# Mutations in a nanobody directed at the human Rhophilin-1 PDZ domain

Target, the Rhophilin-1 PDZ domain: PVHLTRGEGGFGLTLRGDSPVLIAAVIPGSQAAAAGLKEGDYIVSVNGQPCRWWRHAEVVTELKAAGEAGASLQVVSLLP

Starting nanobody, numbered sequentially: EVQLVESGGRLVRTGGSLRLSCAASGRTSSIDTQGWFRQAPGKEREVVAAITVGNGNAWHADFVKGRFTISRDNAKNTVYLQMNSLKPEDTAVYYCAADILRLGRPPIDYWGQGTQVTVSS

All structures and binding effects described here were predicted rather than measured.

## A98L and D109Q

Engineering A98L and D109Q into the nanobody gave the target a looser predicted partner. Asp109 in CDR3 had formed a salt bridge with target Arg52 and a hydrogen bond to target Trp53, which binder Ala98 only grazed. No reliable pose emerged, and either lost charge or added bulk could have been responsible.

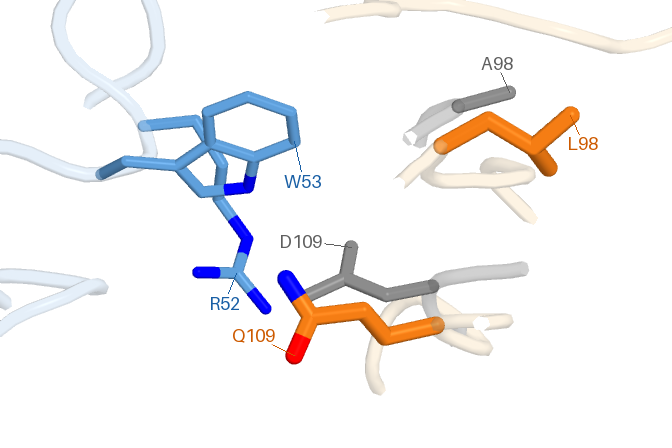
D109Q and A98L beside target Arg52 and Trp53, with old side chains gray, new ones orange and target residues blue. Dashes in these pictures mark polar contacts in a single prediction; the text counts only contacts that most of the models share.

## G35S and L101E

G35S and L101E were evaluated next, and predicted binding was looser than for the starting design, still the current lead. The variant could not be placed confidently. Binder Gly35 had skimmed target Trp53, while binder Leu101 had rested against target Val76, a nonpolar neighbor probably ill suited to glutamate.

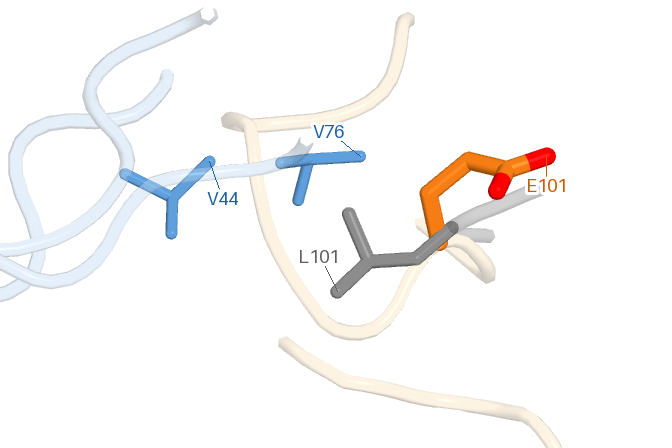
L101E overlaid on the earlier pose, near target Val44 and Val76.

## Q34Y and D109W

According to the structural model, Q34Y with D109W decreased binding, leaving no dependable pose. Binder Gln34 had scarcely reached target Trp53. Tryptophan at 109 could not preserve the salt bridge to target Arg52, although neither mutation was tested alone.

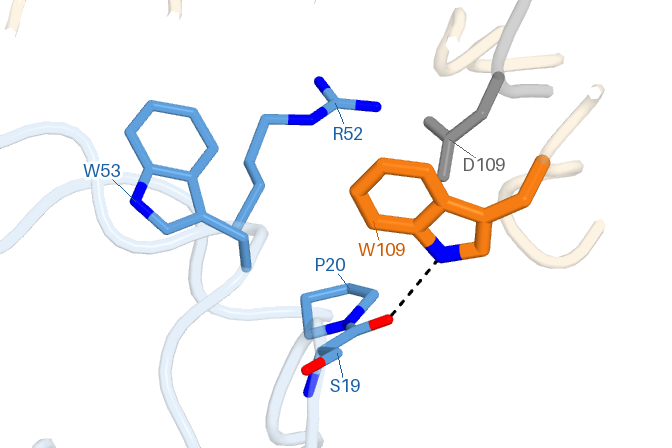
D109W among target Ser19, Pro20, Arg52 and Trp53.

## L101Y and P106L

Swapping in L101Y and P106L produced a far stronger predicted binder, which became the current lead. Both CDR3 positions kept their target partners: Val76 for Tyr101, and Tyr42 and Leu78 for Leu106. Binder Trp59 gained contact with target Gln49, while binder Asn57 stopped packing against target Gly48. The larger side chains may have covered the hydrophobic surface more fully, but their contributions were not separated.

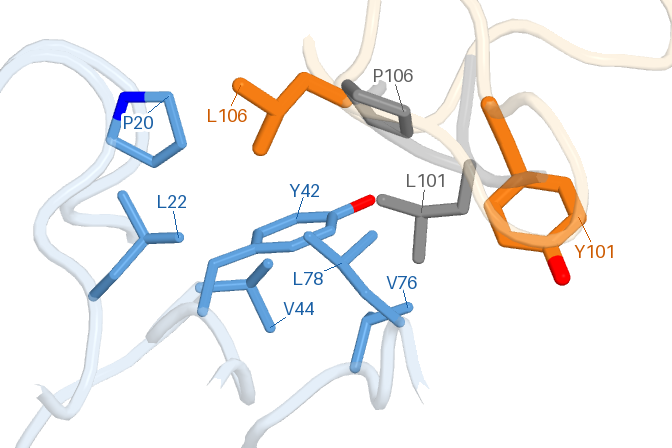
L101Y and P106L near target Tyr42, Val44, Val76 and Leu78.

## A98I and D109I

After A98I and D109I, the nanobody was predicted to bind far more loosely, without a credible pose. Isoleucine could reproduce neither polar bond from binder Asp109 to target Arg52 and Trp53, and a branched residue at 98 may have disturbed the base of CDR3.

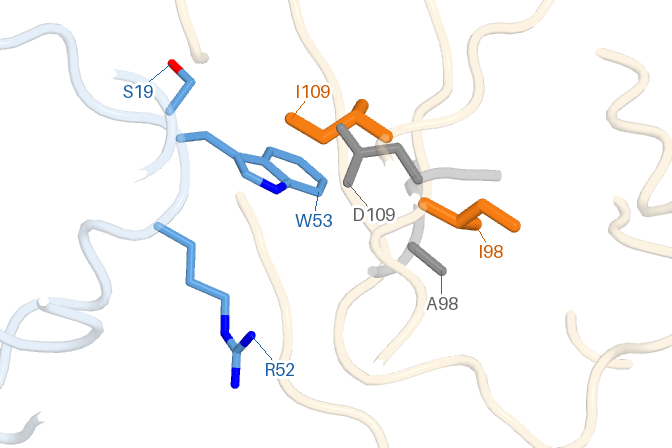
A98I and D109I near target Ser19, Arg52 and Trp53.

## T33L and T52F

With T33L and T52F built in, the target had an essentially unchanged partner by prediction. In CDR1, Leu33 retained threonine's contacts with target Arg52 and Trp53 and added Pro50. In CDR2, Phe52 lay against target Ser45 and Pro50, where threonine had only brushed Pro50. The extra contacts brought no evident benefit, and neither mutation was kept.

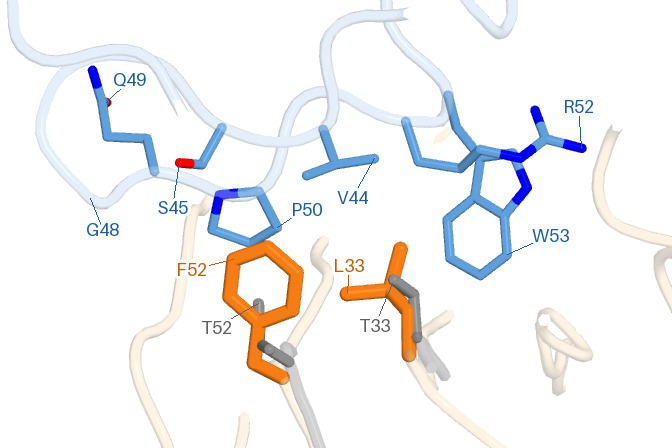
T33L and T52F beside target Ser45, Pro50, Arg52 and Trp53.

## Y101H and L106S

The variant carrying Y101H and L106S was a looser predicted binder than the current lead. Binder His101 still met target Val76, but Ser106 lost target Tyr42 and hardly reached Leu78. Binder Trp59 and Pro107 also lost target Gln49 and Arg52, respectively. Reduced nonpolar coverage was a plausible cause.

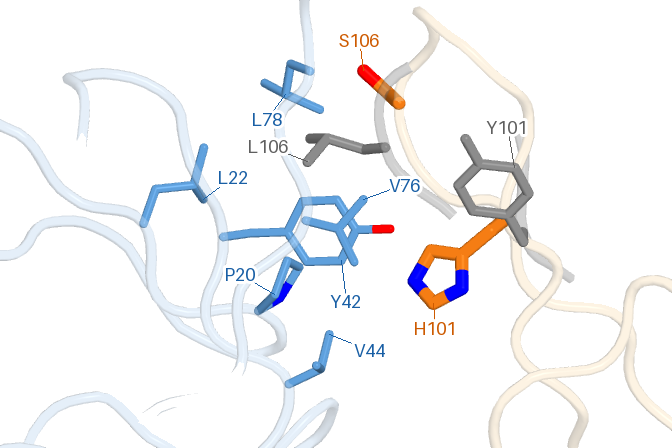
Y101H and L106S near target Tyr42, Val76 and Leu78.

## R105S and D109L

In the model, R105S with D109L sharply decreased binding, and the pose was unresolved. Binder Arg105 had only lightly contacted target Tyr42 and Leu78, so losing the bonds from Asp109 to target Arg52 and Trp53 seemed the likelier, though unproven, explanation.

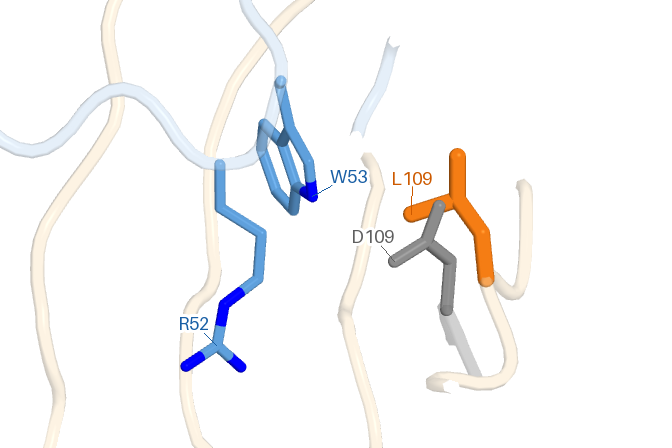
D109L beside target Arg52 and Trp53.

## G35L

Introducing G35L alone left a far weaker predicted binder, with no trustworthy pose. Gly35 in CDR1 had sat at the edge of target Trp53, and its lack of a side chain probably left room for the indole ring.

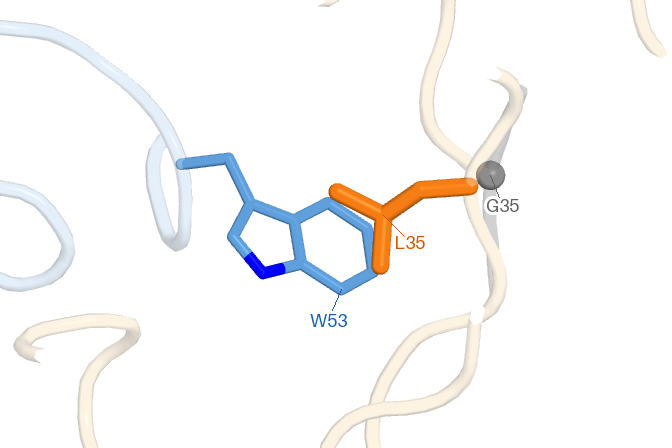
G35L overlaid on the earlier pose, beside target Trp53.

## T33W

Following T33W, the nanobody was expected to bind much more loosely and could not be positioned reliably. Binder Thr33 had packed against target Arg52 and Trp53. Since leucine had been accommodated there, tryptophan probably exceeded the available space.

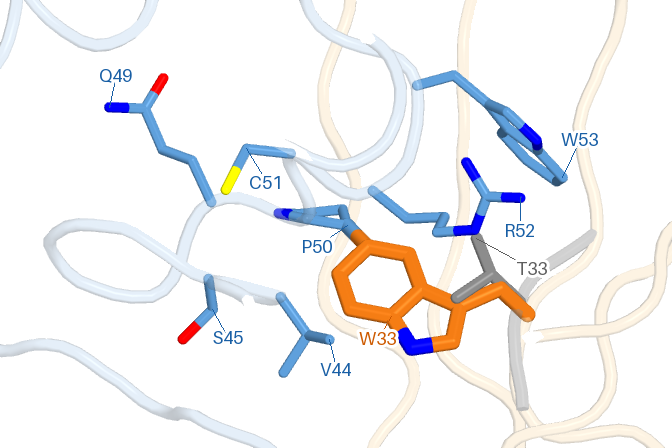
T33W near target Pro50, Arg52 and Trp53.

## Q34M and D99A

Engineering in Q34M and D99A gave the target a tighter predicted partner, which became the current lead. Binder Met34, like glutamine, only grazed target Trp53. Binder Ala99 gave up a salt bridge to target Arg52 but packed against both Arg52 and Trp53.

Binder Tyr101 additionally reached target Val44 and Arg52, and binder Gly104 formed a main-chain hydrogen bond with target Ser77, although binder Leu106 lost target Tyr42. The smaller residue at 99 may have let CDR3 settle differently, but a contribution from Met34 could not be excluded.

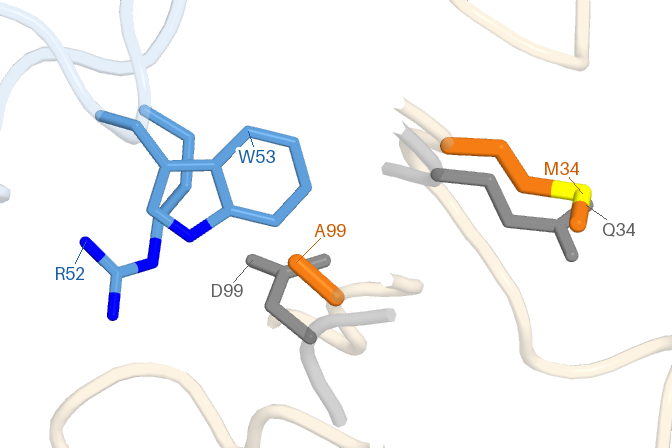
Q34M and D99A beside target Arg52 and Trp53.

## G54S and L106P

When G54S and L106P were evaluated, predicted binding roughly matched that of the current lead, which was retained. CDR2 position 54 made no persistent contact with either residue. Binder Pro106 only skimmed target Tyr42 and Leu78, whereas leucine had packed against Leu78, and binder Tyr101 gained target Tyr42. Leucine at 106 thus appeared dispensable in this background.

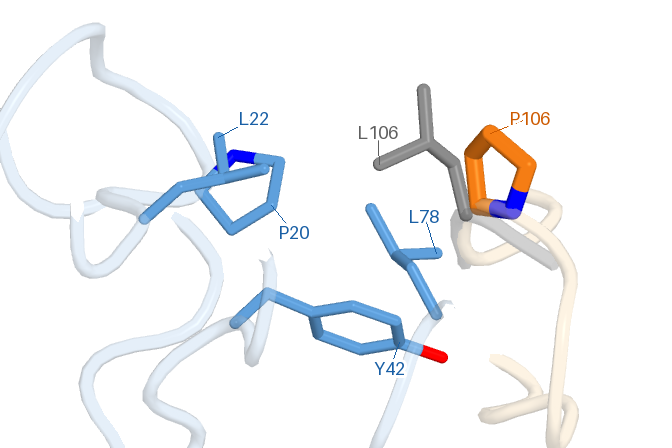
L106P among target Pro20, Leu22, Tyr42 and Leu78.

## T33H and Y101I

The model indicated that T33H with Y101I greatly decreased binding. Binder His33 kept target Trp53 and added Val44 and Pro50, and binder Leu106 regained target Tyr42. Binder Ile101 held target Val44 and Val76 but lost Arg52. These contacts alone did not explain so large a decline.

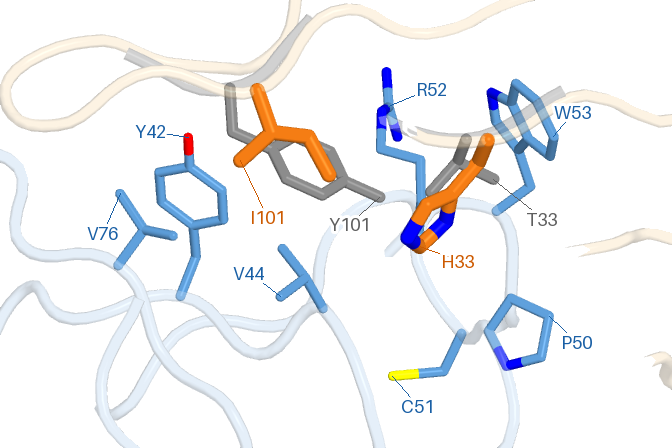
T33H and Y101I near target Val44, Pro50, Arg52, Trp53 and Val76.

## Y101I

Swapping in Y101I alone left a weaker predicted binder. Isoleucine retained target Val44 and Val76 and exchanged Arg52 for Tyr42, suggesting that tyrosine's longer reach toward Arg52 mattered. The decline was smaller than in the preceding variant, implying that T33H had added its own penalty.

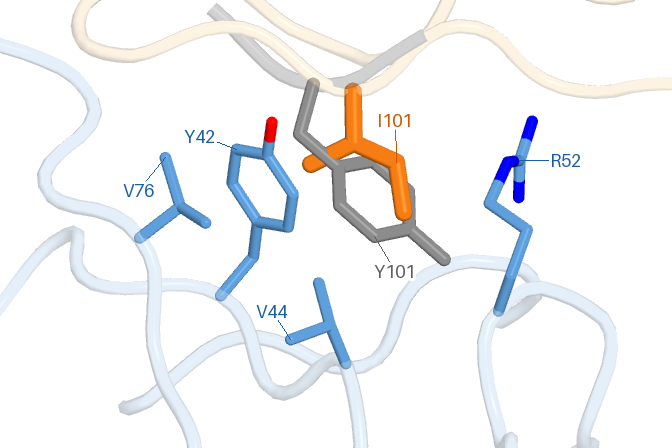
Y101I among target Tyr42, Val44, Arg52 and Val76.

## P107W

After P107W, computed binding was far looser, and no convincing pose remained. Pro107 in CDR3 had nestled among target Pro20, Tyr42 and Arg52. Tryptophan was probably too large for that site and also removed proline's constraint on the loop.

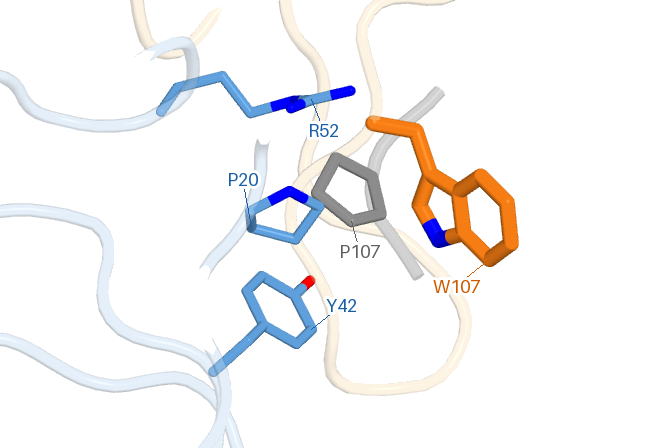
P107W overlaid on the earlier pose, near target Pro20, Tyr42 and Arg52.

## L103R

With L103R engineered in, the target had a tighter predicted partner, and the mutation was kept. Leu103 in CDR3 had leaned on target Ser77, whereas arginine only brushed target Val76, Ser77 and Leu79. Binder Tyr101 gained target Tyr42. Arginine may have suited a partly exposed position, but its own contacts did not explain the gain.

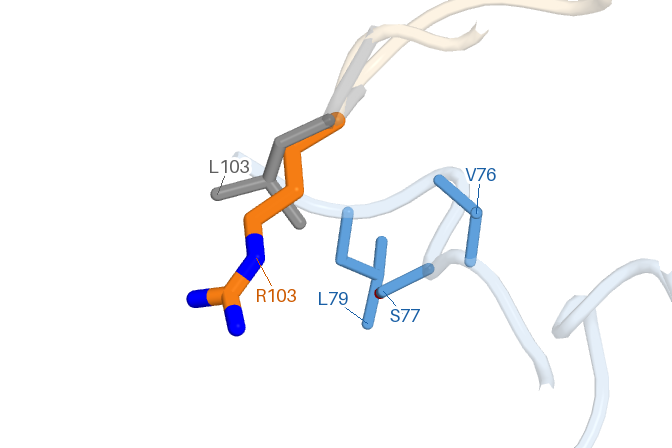
L103R beside target Val76, Ser77 and Leu79.

## The final design and the target's preferences

The highest-ranked variant combined Q34M, D99A, L101Y, L103R and P106L. It had a confidently modelled interface and far better predicted binding than the starting nanobody.

Final sequence: EVQLVESGGRLVRTGGSLRLSCAASGRTSSIDTMGWFRQAPGKEREVVAAITVGNGNAWHADFVKGRFTISRDNAKNTVYLQMNSLKPEDTAVYYCAAAIYRRGRLPIDYWGQGTQVTVSS

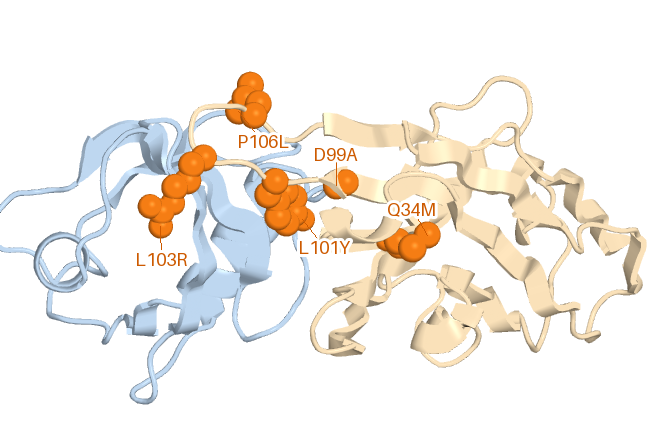
The final complex, with the target pale blue, the binder pale orange and side chains differing from the start as orange spheres.

The predictions favored a binder that enclosed target Trp53, here with Thr33, Ala50, Ala97, Ala99 and the framework residues Phe37 and Val47. Small residues suited this pocket: glycine at 35, threonine or leucine at 33, and alanine at 99, tested only alongside Met34. Binder Asp109 bonded to target Arg52 and Trp53, and every variant replacing it fared worse, though each carried a second mutation. Nearby, binder Trp59 covered target Gln49, Pro50 and Trp54, and binder Asn57 bonded to the backbone of target Gly48.

Across target Tyr42, Val44, Val76 and Leu78, the predictions favored a CDR3 with tyrosine at 101, leucine or proline at 106 and a compact proline at 107. Arginine was preferred to leucine at 103, and the loop's backbone hydrogen-bonded to target Tyr42 and Ser77. The models argued against aromatic rings at binder position 33, bulk at 35 or 107, smaller replacements for Tyr101, and loss of the carboxylate at 109.